Antibody recognition of a GrlR family regulatory protein from Achromobacter

Target sequence: MLNGLWHLVFQVPGDHGGGAVVIDGGKALGGDAACTYIGKITEQDGEVSGELAIRYVNRAFPPLIPQLPNYTVVVIGRLDGKSLKLVGTLPGVPGAPEISITGTKHTDL

Starting antibody Fv: VH: QVQLQQSGAELVKPGASVKLSCKASGYTFTEHDMNWVRQRPEQGLEWIGWIFPYNGNIQYNEKFKGKATLTTDTSSSTAYMQLSRLTSEDSAVYFCARLPSRRGGSYWGQGTLVTVSA VL: DIVMTQSPATLSVTPGDRVSLSCRASQSIFKRLHWYQQKSHESPRLLIKYATTLLSGIPSRFSGSGSGSDFTLSINSVEPEDVGVYYCQNVAFTNLTFGAGTKLELK

The site on this GrlR family protein combined strands and loops. Strand residues V9, Q11, D15 and H16 flanked a turn at P13 and G14, and two proline-rich loops, A60 to L68 and V93 to E98, offered nonpolar surface and exposed backbone. The heavy chain (HC) mainly covered the strands and the region around P62, while the light chain (LC) met P13, Q67, L68 and the loop around G95.

Antibody residues carry the prefix HC or LC and are numbered sequentially along each chain; unprefixed residues belong to the target. All structures and effects on binding were computed, not measured. Each step was made from, and compared with, the incumbent, the best design up to that point.

1. HC E31->D/D33->S ranked level with the starting design, which remained the incumbent. In CDR-H1, HC D31 kept the hydrogen bond to H16, as suited a contact made through the antibody's backbone. HC S33 still bonded to Q11 but lacked the aspartate's bond to the G14 backbone. Elsewhere, HC R103 gained contact with P62 and HC R102 lost contact with P63.

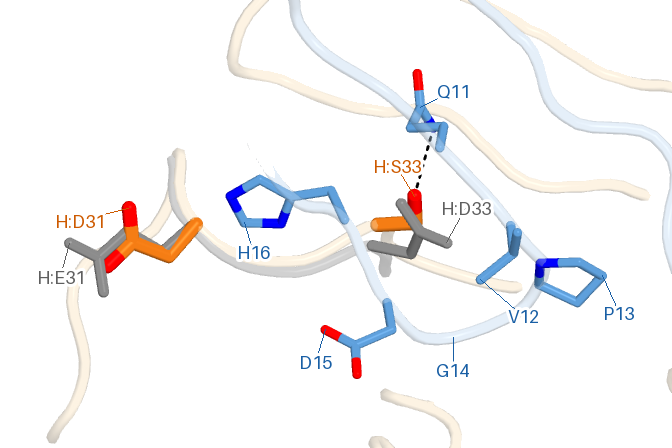
HC E31->D/D33->S beside target residues Q11 to H16, with old side chains in gray, new ones in orange and the target in blue. These views use one predicted model apiece and draw its polar contacts as dashes; the text follows the consensus of the predictions, so the two can differ.

2. With HC L99->S, computed binding went down sharply. This CDR-H3 leucine had only grazed G14, yet the serine variant could not be placed reliably on the target. So slight a contact did not explain the loss; the leucine may instead have supported the shape of its loop.

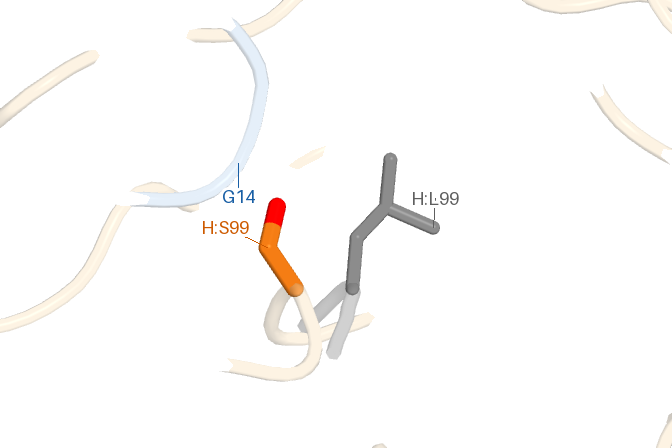
HC L99->S near target residue G14.

3. The pair HC F52->S/S101->R ranked far lower and gave no dependable model of the complex. HC F52 in CDR-H2 had lain against Q11 and H16, and HC S101 in CDR-H3 against D15. Removing a broad aromatic face or crowding a small residue's place with arginine could each have been responsible.

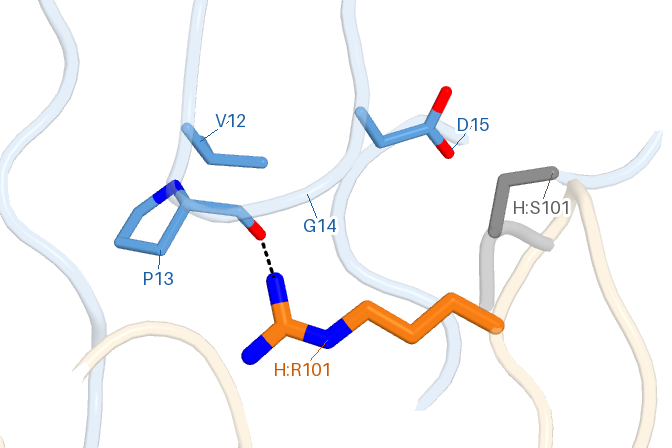
HC S101->R with target residues V12 to D15.

4. LC S28->Y underperformed badly in silico. The serine, in CDR-L1, had rested on P94 and hydrogen-bonded to its backbone. Tyrosine also has a hydroxyl, but at the end of a large ring that probably did not suit so close an approach. The variant's binding geometry was left uncertain.

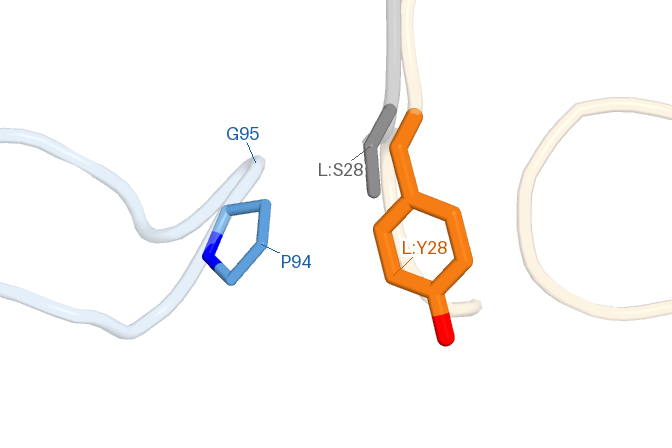
LC S28->Y beside target residues P94 and G95.

5. Predicted affinity was higher with LC R32->M, which became the incumbent. The CDR-L1 arginine had bonded to the P13 backbone and leaned on P97; methionine kept only the latter contact. Nearby, LC F30 exchanged Q67 for V93 and G95, and LC K31 gained a hydrogen bond to Q67. HC D33 lost its bond to Q11, and HC R102 its contact with P66. A flexible, uncharged side chain plausibly suited this proline-rich patch, where partly burying a charge would be costly.

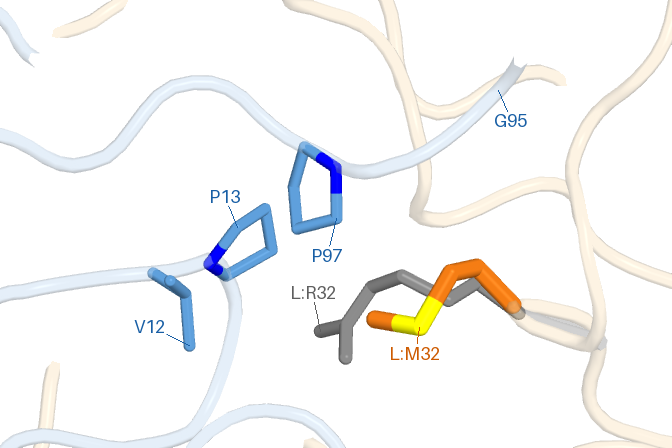
LC R32->M among target residues V12, P13, G95 and P97.

6. HC L99->T/S101->G ranked lower than the new incumbent. Threonine brushed G14 much as leucine had, while glycine replaced the serine's packing on D15 with only faint contact to G14 and D15. Lost packing or a more mobile CDR-H3 may have contributed, but the two mutations were not separated.

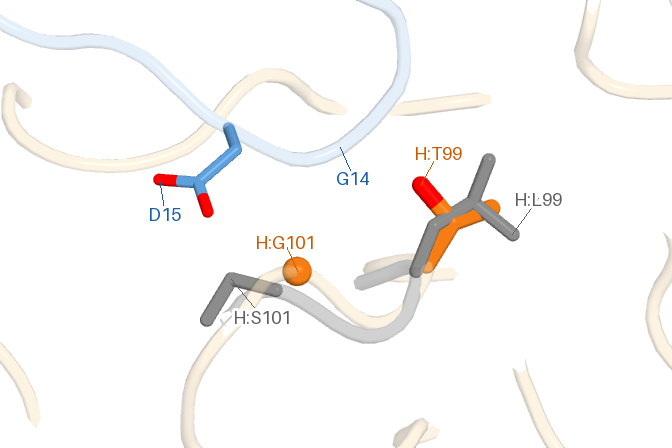
HC L99->T/S101->G opposite target residues G14 and D15.

7. HC E31->R left computed binding about the same and was not retained. The arginine preserved the backbone hydrogen bond to H16 and added packing against that residue. That a reversal of charge mattered so little suggested that this position had no strong electrostatic preference.

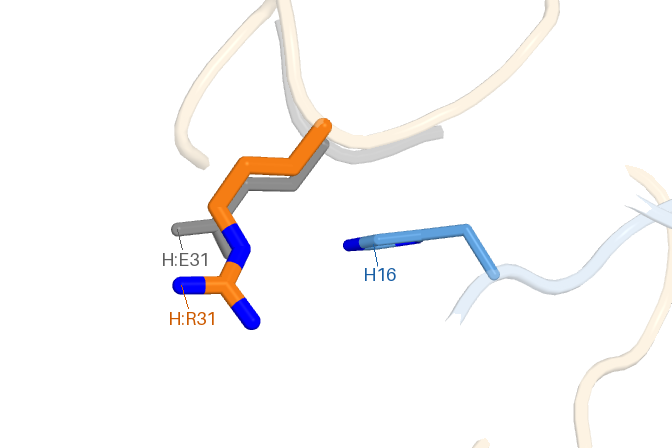
HC E31->R next to target residue H16.

8. For HC E31->D/P100->V, predicted affinity was far lower, and no convincing bound arrangement emerged. HC E31 had bonded to H16 through its backbone, and HC P100 had lightly touched P13 and G14. Since HC D31 had been tolerated in step 1, suspicion fell on losing the proline, whose ring may have constrained CDR-H3. That mutation was not tested alone.

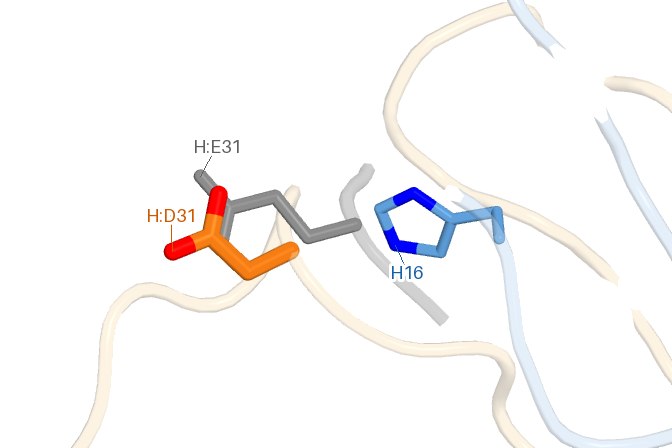
HC E31->D with target residue H16.

9. HC L99->G/LC M32->Y ranked far below the incumbent. The leucine had skimmed G14 and the methionine had lain on P97, but the contacts of their replacements could not be established. Glycine could have loosened CDR-H3, and a rigid ring might have fitted poorly where methionine could bend.

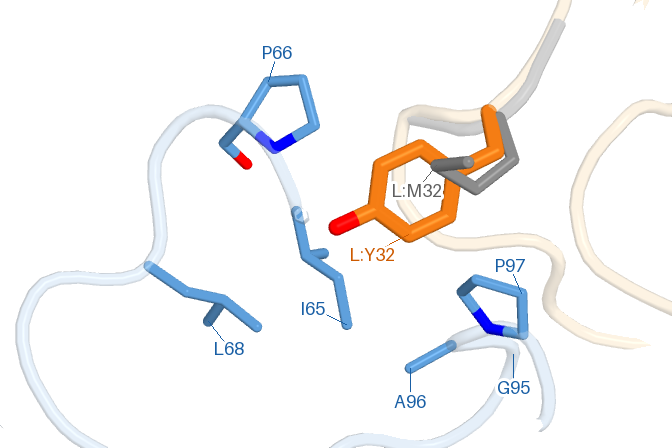
LC M32->Y, laid onto the earlier design's pose, amid target residues I65, P66, L68 and G95 to P97.

10. LC K31->T outperformed the incumbent in silico and replaced it. Threonine stayed against Q67 without the lysine's hydrogen bond, and HC R102 regained contact with P66. An exposed bond from a long, mobile side chain is often worth little, so a compact residue may have filled this CDR-L1 position at less cost.

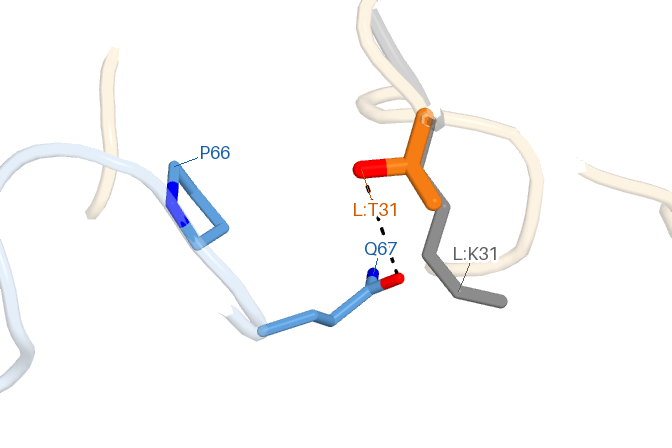
LC K31->T beside target residues P66 and Q67.

11. Computed binding went up with HC E31->D/LC F93->K, and both mutations were carried forward. HC E31 had by then both bonded to H16 and packed against it, whereas aspartate scarcely reached it. In CDR-L3, LC F93 had covered G95, but lysine found no stable partner on the target. These diminished contacts did not explain the gain, and neither mutation could be credited alone.

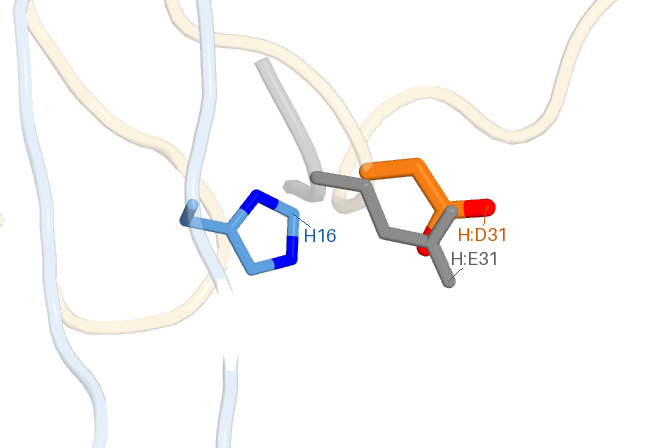
HC E31->D near target residue H16.

12. HC L99->S, now tried on the updated incumbent, ranked lower. Serine actually sat more closely against G14 than leucine had. Together with step 2, this suggested that the leucine's value lay in supporting the antibody's own structure more than in touching the target.

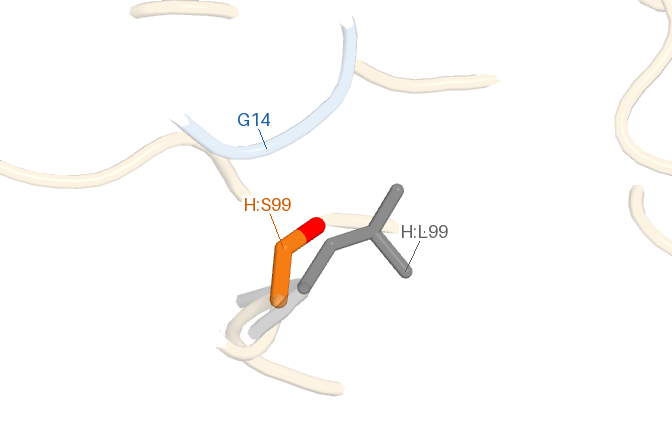
HC L99->S alongside target residue G14.

13. HC R102->L sent computed binding steeply down. This CDR-H3 arginine had formed a salt bridge with D15, hydrogen-bonded to the backbones of H16 and P62, and lain against D15, P62 and L64. Leucine kept the bond from its own backbone to D15 and made nonpolar contact with P62, L64 and P66. That packing apparently could not replace the charge pairing and hydrogen bonds of the guanidinium group.

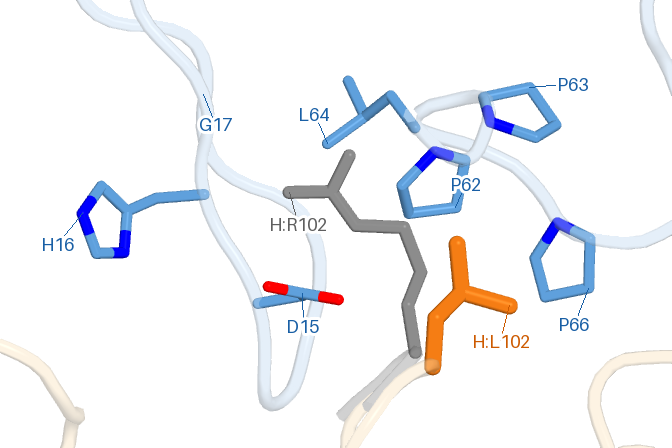
HC R102->L with target residues D15 to G17, P62 to L64 and P66.

14. Predicted affinity was essentially unchanged by HC D31->Y, so the incumbent stood. Tyrosine restored the backbone hydrogen bond and the packing with H16 that aspartate had lacked. As in step 7, more contact with this histidine brought no evident benefit.

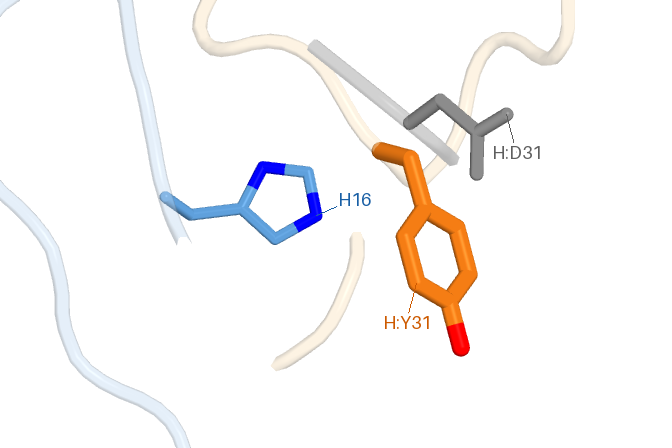
HC D31->Y beside target residue H16.

15. HC L99->W/LC I29->W underperformed in silico. HC W99 only grazed P13 and G14, little more than leucine had managed. LC W29 pressed on P94 and G95, where isoleucine had merely brushed G95. Contacts also appeared between HC D31 and H16, LC F30 and A96, and LC K93 and G95. However, LC S28 lost both its bond and its packing at P94, and LC L96 left P13. The added bulk may have displaced more useful contacts than it created, though the share of each mutation was unknown.

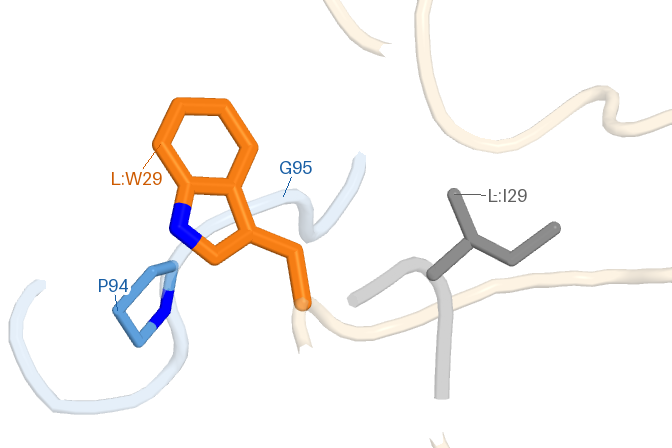
LC I29->W near target residues P94 and G95, with the old binder laid onto the new pose.

The best design was the incumbent from step 11, carrying HC E31->D and LC K31->T/R32->M/F93->K. It ranked far higher than the start, and its interface was predicted with confidence.

Final sequence: VH: QVQLQQSGAELVKPGASVKLSCKASGYTFTDHDMNWVRQRPEQGLEWIGWIFPYNGNIQYNEKFKGKATLTTDTSSSTAYMQLSRLTSEDSAVYFCARLPSRRGGSYWGQGTLVTVSA VL: DIVMTQSPATLSVTPGDRVSLSCRASQSIFTMLHWYQQKSHESPRLLIKYATTLLSGIPSRFSGSGSGSDFTLSINSVEPEDVGVYYCQNVAKTNLTFGAGTKLELK

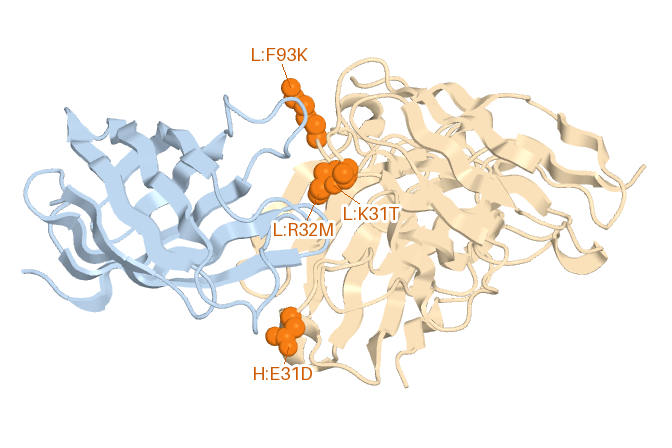
The whole final complex, with the target in pale blue, the antibody in pale orange and side chains that differ from the start as orange spheres.

Against this target, the predictions favored an arginine at HC 102, pairing with D15 and bridging the backbones of H16 and P62. Around it in the final model, HC S101 met D15 and HC R103 met P62. The aromatic HC W50, HC F52 and HC Y54 covered the strand surface at V9, Q11 and H16, while HC D33 and HC N57 bonded to the G14 backbone and Q11, respectively. Several of these were never varied individually.

Toward the proline-rich loops, the predictions favored uncharged CDR-L1 side chains: a small hydrogen-bonding serine at LC 28, threonine over lysine at LC 31 and methionine over arginine at LC 32. LC F30 lay across I65, L68, V93 and G95, with LC Y50 on P66 and LC L96 on P13. HC 31 tolerated varied chemistry, and its aspartate was favored in combination with LC K93. The models argued against a nonpolar substitute for HC R102, a bulky ring at LC 28, and changes to HC L99 or HC P100. Those two hardly met the target, yet every variant that replaced either, alone or with another mutation, ranked lower.